The target is a glutaredoxin domain-containing protein, possibly just one domain of it.

Target sequence: MNKTPIVFSMEGCPHCDNLKKQLKERKIDFIEKDVDKKENEVLYESFSKKVDSTYLPAVLIGKKAFIAEKSYKTIDQAVDIIESYLQELSHRENR

Starting nanobody, numbered sequentially along the chain: QVQLQESGGGLVQAGGSLRLSCAASGNVGIIYDMGWYRQAPGKEREFVAAIKYRGRTNYADSVKGRFTISRDNAKNTVYLQMNSLKPEDTAVYYCASITRSYWGQGTQVTVSS

Computed backbone of the complex, before any changes:
């Protein structure tokens, strides 16, 4: 299972910028997918239909999604639950 | 889940203007794609205008030059400025995401001759 977070974002999204900034501050590597770029269109359309949301920012880790307004209500909360989930995955592998 | 709330409809004379708003729920998220559709009595729902996150817009031919879609990403709000209104613009106007997973309740626009 790929554990590297995928961050769906766009230009001019202050909360997307804040999420990316806070992930970097916590030394959490991630792959950014700008939803406006053609190369990401199919992936984001499929993802957004599966989770029934086009809210940004959104984060995908393996099969687990973290969706603005569904999974979290603040960016501080988002980063906390993402970090906790990554630590949980790390414990499963190191047992 | 996502909730969309249209406002700004009403009764206006032909040639007049109205500004519709569509507020999406949320404190932290924004909706990437938003659009407006309309349905007149006895007719199918039709596309009016759409706007992407970077401000790229599409319009139905029947409204080009008269309607302008815009968005305020910080407020999760999309606007439809309707100018030079005609009786044939009379309809319920719906805000929707481009994925069409969710729709607003609709707001009535009535243009009298």
């Amino acid at each position: 299972m790929n554990k590297t977070p995928i961050v769906f974002s766009m230009e001019g999204c202050p909360h997307c910028d804040n999420l990316k900034k806070q992930l970097k501050e916590r030394k959490i590597d991630f792959i950014e997918k700008d939803v406006d770029k053609k190369e990401n269109e199919v992936l984001y359309e499929s993802f957004s239909k599966k989770v029934d949301s086009t809210y940004l920012p959104a984060v995908l880790i393996g099969k687990k999604a973290f969706i603005a307004e569904k999974s979290y209500k603040t960016i501080d909360q988002a980063v906390d639950i993402i970090e906790s989930y990554l630590q949980e995955l790390s414990h499963r592998e190191n047992r | 889940q996502v909730q969309l709330q249209e406002s700004g409809g009403g009764l206006v004379q032909a040639g007049g203007s109205l500004r519709l708003s569509c507020a999406a729920s949320g404190n932290v998220g924004i909706i990437y794609d938003m659009g407006w559709y309309r349905q007149a009595p006895g007719k199918e729902r039709e596309f009016v205008a759409a706007i992407k996150y970077r401000g790229r817009t599409n319009y139905a031919d029947s409204v080009k030059g008269r309607f302008t879609i815009s968005r305020d990403n910080a407020k999760n709000t999309v606007y439809l400025q309707m100018n030079s209104l005609k009786p044939e613009d009379t309809a319920v106007y719906y805000c929707a995401s481009i994925t069409r997973s969710y729709w607003g309740q609709g707001t009535q626009v009535t243009v009298s001759s």

All structures and binding effects described here come from computational prediction, not from experiment.

## Trial 1: Position 28

Replacing the nanobody's valine 28 with proline, in CDR1, is expected to reduce affinity. Neither version settles into a reliable position on the target, so the comparison is uncertain and no contacts explain it. The starting design remains the reference, the best design so far and the basis for the next trial.

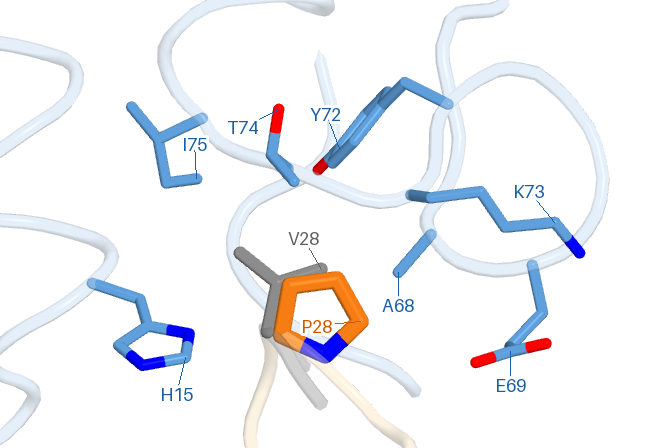
Valine 28 to proline near the target's His15, Glu69 and Tyr72, with the old side chain in gray, the new one in orange and target residues in blue. Each close-up shows one of several predicted models, with close polar atoms joined by dashes; the description keeps to bonds found in a majority of the models.

## Trial 2: Position 98

Changing isoleucine 98 to threonine in CDR3 is predicted to stabilize the complex greatly. The nanobody now has a credible binding arrangement, in which Thr98 hydrogen bonds to the target's Asp52 and rests against both that residue and Ser53.

Both side chains branch close to the backbone, but threonine is smaller and carries a hydroxyl group. That probably suits this polar loop, where isoleucine has nothing to offer a carboxylate. This design becomes the reference.

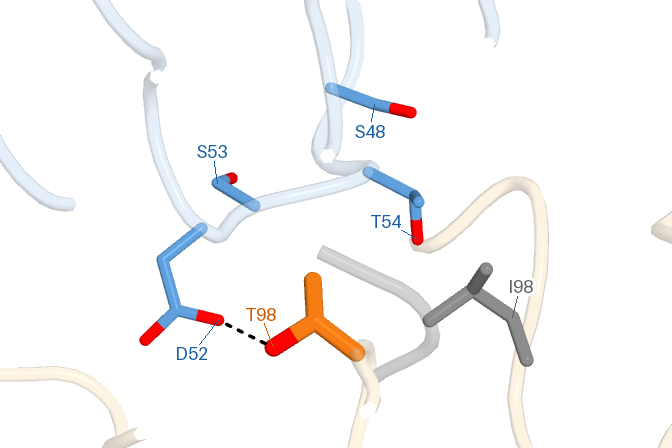
Isoleucine 98 to threonine beside the target's Asp52, Ser53 and Thr54, with the old binder laid onto the new pose.

## Trial 3: Positions 32 and 100

Together, tyrosine 32 to aspartate and arginine 100 to methionine are expected to reduce affinity sharply. The model can no longer place the nanobody with confidence.

In the reference, CDR1's Tyr32 lies against the target's Met10, Val35, Asp36, Tyr44, Thr54 and Leu56. It also hydrogen bonds to Asp36 and pairs backbone to backbone with Thr54. Arg100, in CDR3, only grazes the target's Asp52. Losing the ring and bringing a negative charge toward Asp36 seems the likelier cause, although the paired change cannot establish that. Neither replacement is kept.

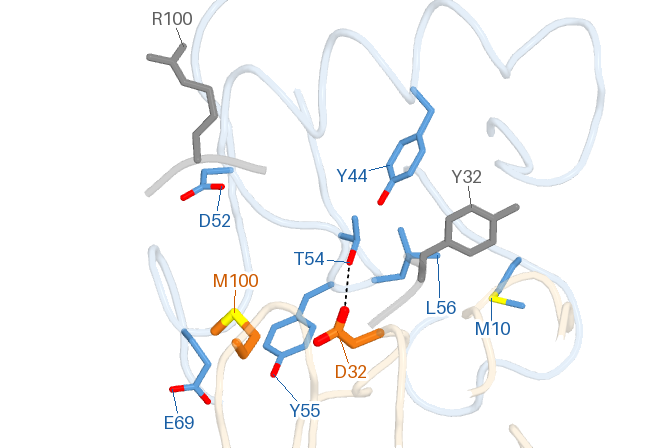
Tyrosine 32 to aspartate and arginine 100 to methionine, with target residues including Met10, Tyr44, Asp52 and Leu56.

## Trial 4: Position 54

A large destabilization is predicted when arginine 54, in CDR2, is changed to tyrosine. The reference's arginine forms a salt bridge with the target's Asp36, hydrogen bonds to the backbone of Glu11 and leans on Met10. With tyrosine, no dependable binding arrangement emerges.

Arginine combines reach, positive charge and several hydrogen bond donors, and this acidic patch appears to call for that combination. The reference keeps Arg54.

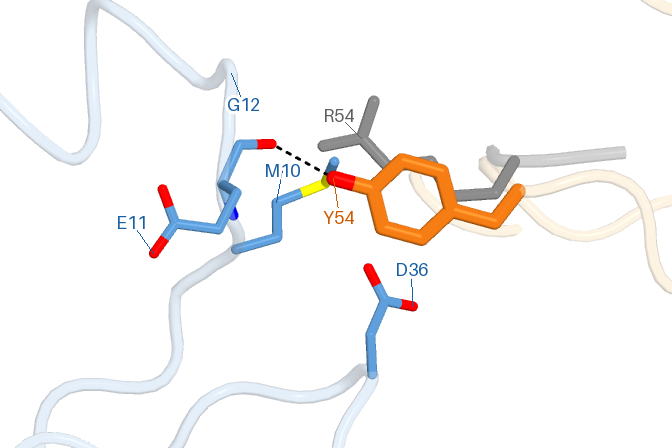
Arginine 54 to tyrosine, shown with the target's Met10, Glu11, Gly12 and Asp36.

## Trial 5: Position 53

Swapping tyrosine 53 for tryptophan in CDR2 is expected to leave affinity about the same. Either ring sits against the target's Met10, and the larger one finds no additional partner. Over in CDR3, Thr99 gains a hydrogen bond to the target's Asp52 while Ser101 loses a backbone bond to it, which may be an even exchange. With no clear advantage to tryptophan, Tyr53 stays.

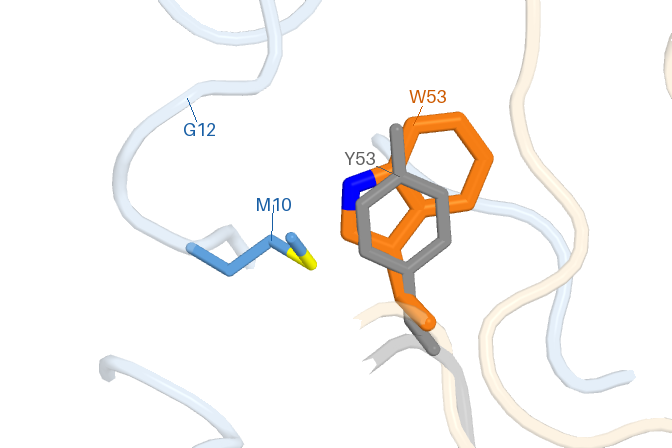
Tyrosine 53 to tryptophan next to the target's Met10 and Gly12.

## Trial 6: Positions 29 and 99

The combination of glycine 29 to phenylalanine and threonine 99 to arginine is expected to enhance affinity. Gly29, in CDR1, offered only a backbone hydrogen bond to the target's Glu69. Phe29 instead settles among the target's His15, Pro57, Ala68, Glu69, Tyr72 and Lys73. In CDR3, Thr99 just brushed the target's Asp52, and Arg99 has no consistent partner.

Other contacts shift too. The nanobody's Ser25 and Asn27 lose backbone hydrogen bonds to the target, while Val28 gains one to the target's His15. The nanobody's Lys52 forms a salt bridge with the target's Glu45.

The ring plausibly supplies the benefit by covering surface that glycine left bare, though this trial does not separate the two replacements. Both pass into the new reference.

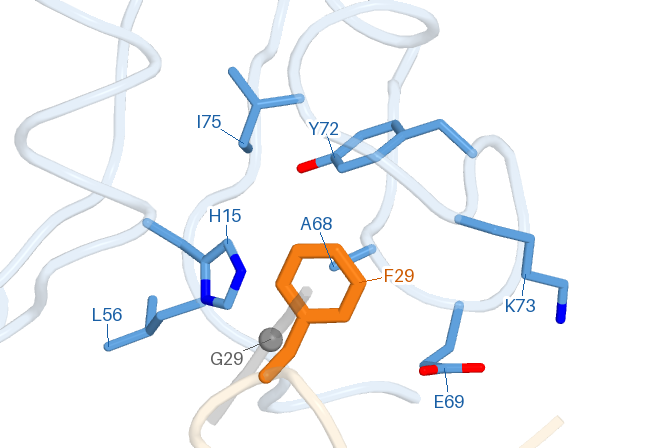
Glycine 29 to phenylalanine among target residues including His15, Ala68, Glu69, Tyr72 and Lys73.

## Trial 7: Position 29

Replacing phenylalanine 29 with asparagine is predicted to destabilize the complex severely. The ring's broad contact with the target around His15, Pro57 and Tyr72 gives way to a model with no trustworthy placement. A short, polar amide probably cannot cover the same surface. Since Arg99 is still present, the result suggests that the reference leans heavily on Phe29, which is retained.

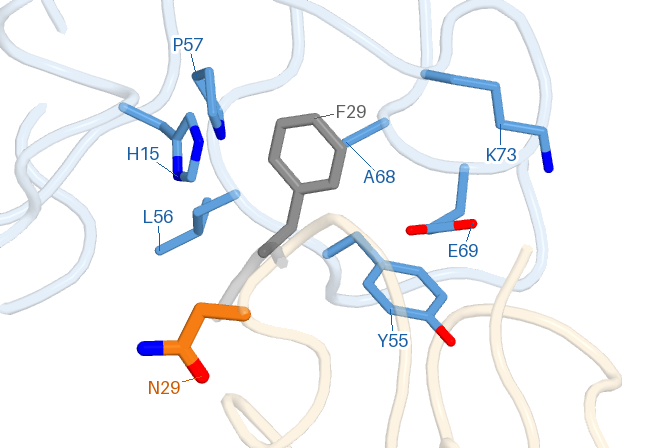
Phenylalanine 29 to asparagine near the target's His15, Pro57, Ala68 and Glu69, with the variant laid onto the earlier design's pose.

## Trial 8: Position 32

Expected affinity drops steeply when tyrosine 32 is changed to lysine. The tyrosine lies against the target's Met10, Val35, Thr54 and Leu56 and hydrogen bonds to Asp36, whereas the lysine variant cannot be positioned reliably.

Lysine could in principle pair with the target's Asp36, but the surroundings are largely nonpolar. Alongside the aspartate variant, this suggests that the site favors a broad ring with a polar tip over a charge of either sign. The reference is unchanged.

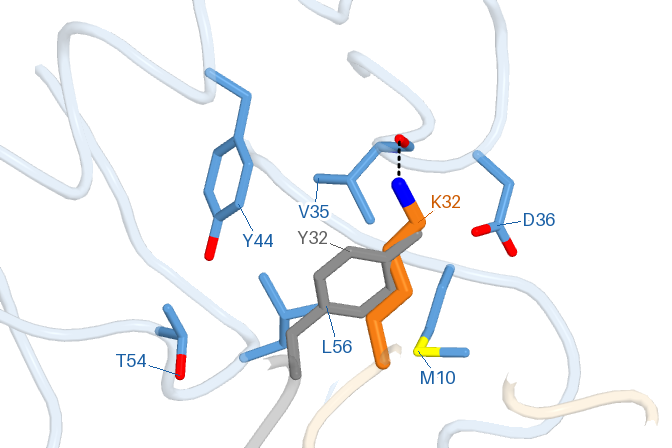
Tyrosine 32 to lysine, shown with the target's Met10, Val35, Asp36, Tyr44, Thr54 and Leu56.

## Trial 9: Position 97

Changing serine 97 to aspartate in CDR3 is predicted to destabilize the complex substantially. Serine makes only glancing contact with the target's Thr54, and aspartate does little more, skimming Ser53 and Thr54. The nanobody's Arg99 even gains contacts with the target's Ser48 and Lys49, including a hydrogen bond to Ser48.

The contacts do not account for the loss. One possibility is that the carboxylate is partly shielded from water with no positive partner to compensate. Ser97 stays.

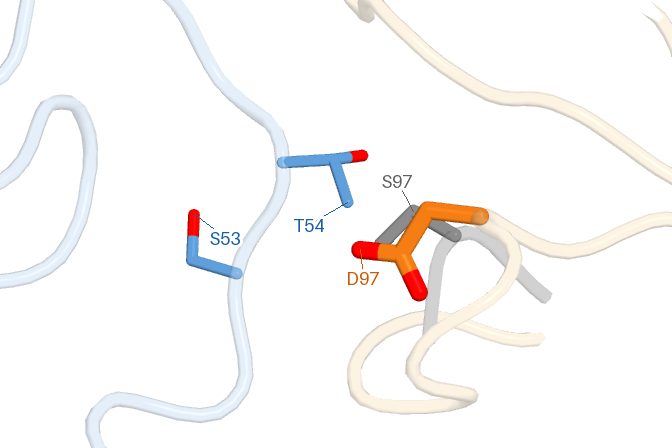
Serine 97 to aspartate beside the target's Ser53 and Thr54.

## Trial 10: Position 33

A large enhancement of affinity is expected from replacing aspartate 33, in CDR1, with isoleucine. Both residues rest on the target's Thr54 and hydrogen bond to it through their backbone. Aspartate, however, also holds a negative charge close to the target's Glu45, and isoleucine probably helps by removing that repulsion while preserving the fit.

Nearby, the backbones of the nanobody's Val28 and Phe29 gain hydrogen bonds to the target's Glu69, and Tyr32 gains one to the backbone of the target's Val35. The nanobody's Lys52 loses its salt bridge to Glu45 and its Val2 loses touch with Glu69, but the balance is favorable. Ile33 joins the reference.

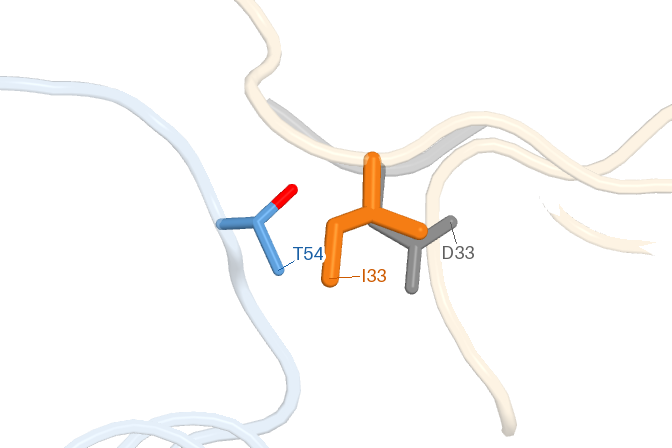
Aspartate 33 to isoleucine against the target's Thr54.

## Trial 11: Positions 30 and 54

Pairing isoleucine 30 to glutamate with arginine 54 to asparagine is predicted to destabilize the complex strongly. In CDR1, Glu30 preserves isoleucine's contacts with the target's Met10 and Cys13 and its backbone bond to Leu56. It also reaches Pro14 and hydrogen bonds to His15. Asn54 hydrogen bonds to the target's Asp36, but gives up the salt bridge and the bond to Glu11's backbone.

Meanwhile, the nanobody's Val28 and Phe29 lose their backbone bonds to the target's Glu69, and Phe29 trades contact with Pro57 for Ile75. The cost could come from placing a charge on a nonpolar patch, from losing the arginine, or from both. Neither replacement is carried forward.

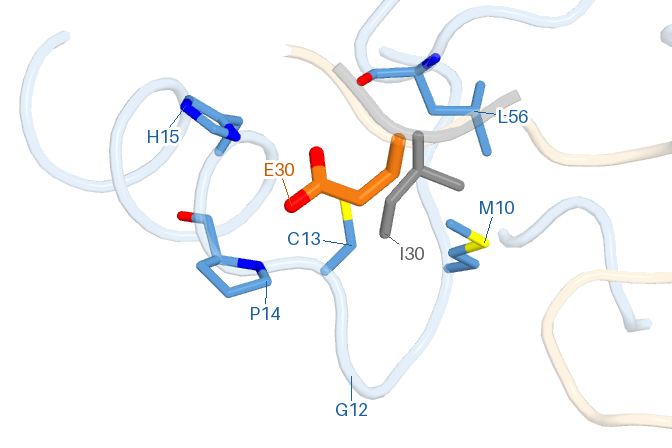
Isoleucine 30 to glutamate near target residues including Met10, Cys13, Pro14, His15 and Leu56.

## Trial 12: Position 53

With tyrosine 53 changed to glutamine, affinity is expected to fall. Glutamine still touches the target's Met10, as the nanobody's Arg54 now does too, so no partner is obviously lost. Because tryptophan was tolerated here, a reasonable inference is that an aromatic face suits methionine better than a flexible amide does. The reference keeps its tyrosine.

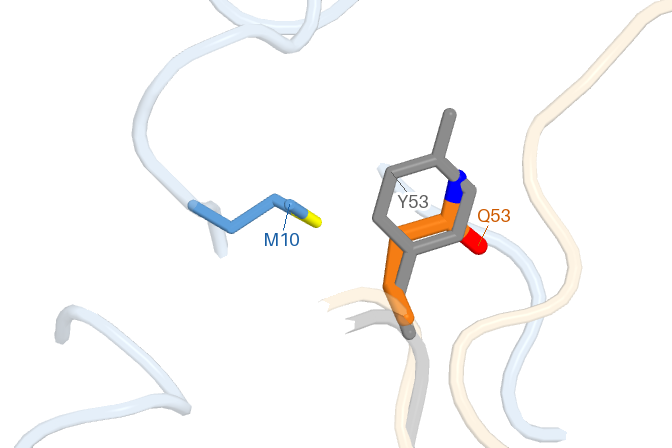
Tyrosine 53 to glutamine beside the target's Met10.

## Trial 13: Positions 56 and 97

Arginine 56 to isoleucine, combined with serine 97 to glycine, is predicted to destabilize the complex. In CDR2, Arg56 lightly touches the target's Asp36, while Ile56 makes no lasting contact. Gly97, like serine, only skims the target's Thr54.

Such small contact changes explain little. Less positive charge near Asp36 or a more flexible CDR3 could be responsible, and the trial cannot tell these apart. Both replacements are dropped.

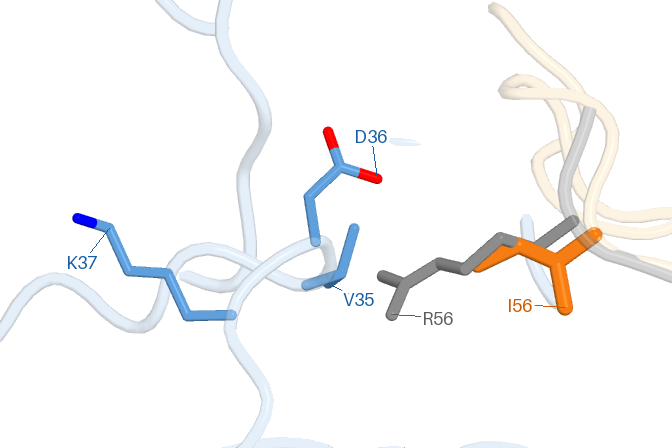
Arginine 56 to isoleucine near the target's Val35, Asp36 and Lys37.

## Trial 14: Position 29

Replacing phenylalanine 29 with arginine is expected to reduce affinity markedly. Arginine forms a salt bridge with the target's Glu69, hydrogen bonds to the backbone of Lys73 and lies against Tyr55 and Ala68. However, it gives up the ring's contacts with His15, Pro57 and Tyr72, and the nanobody's backbone at positions 28 and 29 no longer bonds to Glu69.

The new polar interactions apparently cannot make up for the lost aromatic fit, even with the nanobody's Lys52 again paired with the target's Glu45. Phe29 remains.

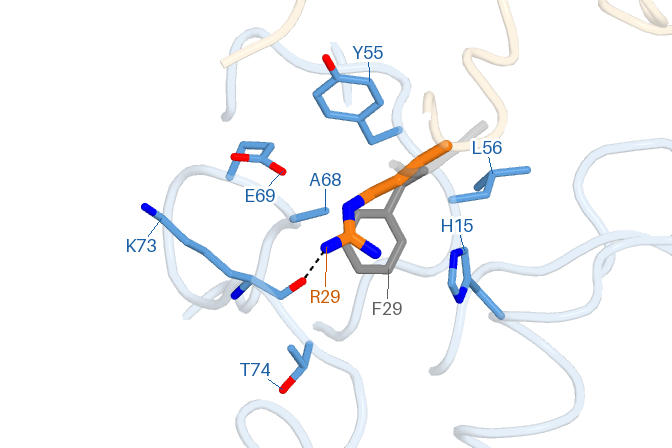
Phenylalanine 29 to arginine, with target residues including His15, Tyr55, Ala68, Glu69 and Lys73.

## Trial 15: Position 100

Changing arginine 100 to asparagine has essentially no predicted effect on the stability of the complex. Asparagine loses a hydrogen bond to the backbone of the target's Lys49, but still rests on Asp52 and bonds to it through its own backbone. The useful interaction here seems to depend more on the main chain than on a long, charged side chain. The reference retains Arg100.

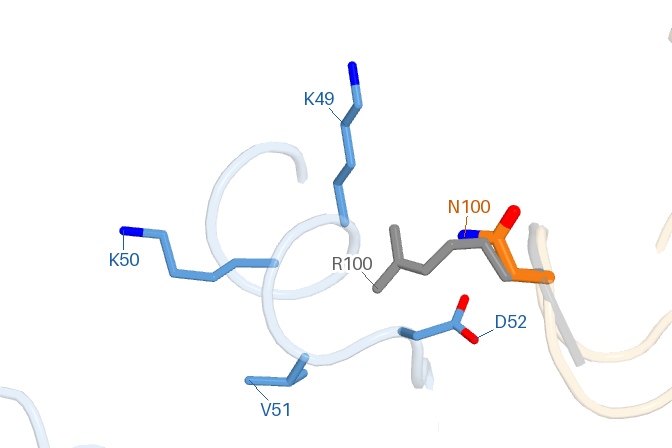
Arginine 100 to asparagine alongside the target's Lys49, Lys50, Val51 and Asp52.

## Trial 16: Position 29

A major destabilization is predicted on replacing phenylalanine 29 with isoleucine. Isoleucine touches only the target's Tyr55 and Glu69, leaving behind His15, Pro57, Ala68, Tyr72 and Lys73. The nanobody also loses backbone hydrogen bonds from positions 28 and 29 to Glu69, and one from Tyr32 to the target's Thr54.

Nonpolar character alone appears insufficient. Taken with asparagine and arginine, this result points to the size and flat shape of the ring, which may also help seat the rest of CDR1. The replacement is not kept.

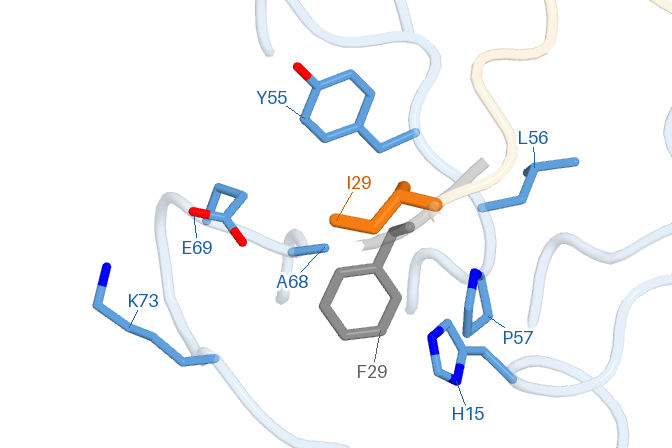
Phenylalanine 29 to isoleucine, with target residues including His15, Tyr55, Pro57, Ala68 and Glu69.

## What the target wants from a binder

The best design overall comes from trial 10 and carries glycine 29 to phenylalanine, aspartate 33 to isoleucine, isoleucine 98 to threonine and threonine 99 to arginine. Its interface is modelled with confidence, and its predicted binding is far stronger than that of the starting nanobody.

Final sequence: QVQLQESGGGLVQAGGSLRLSCAASGNVFIIYIMGWYRQAPGKEREFVAAIKYRGRTNYADSVKGRFTISRDNAKNTVYLQMNSLKPEDTAVYYCASTRRSYWGQGTQVTVSS

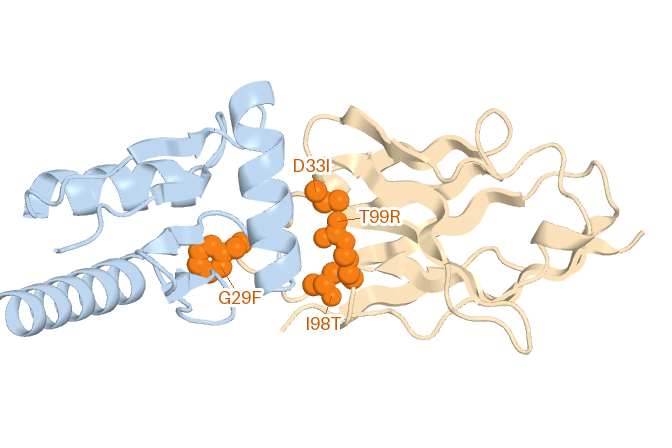
The whole final complex, with the target in pale blue, the binder in pale orange and side chains that differ from the start as orange spheres.

The predictions favor an interface built around CDR1. Position 29 suits a phenylalanine ring among the target's His15, Pro57, Ala68 and Tyr72, and position 32 suits a tyrosine that covers Met10, Val35 and Leu56 while bonding to Asp36. An uncharged residue such as isoleucine is preferred at position 33, near the target's Glu45. Ile30 rests on the target's Met10 and Cys13, though its contribution is not tested alone. Backbone hydrogen bonds to the target's Thr54, Leu56 and Glu69 secure the loop.

In CDR2, the models favor an aromatic residue at position 53 against the target's Met10, and arginine at 54 for its Asp36. CDR3 gathers around the target's Asp52, with a small hydroxyl-bearing side chain preferred at position 98 and backbone bonds from positions 99 to 101. Position 100 accepts either arginine or asparagine.

The predictions argue against negative charge at nanobody positions 33 and 97, and possibly 30, and against giving up Arg54 or the rings at 29, 32 and 53. In these models, a new salt bridge does not compensate for losing a well-fitted aromatic side chain.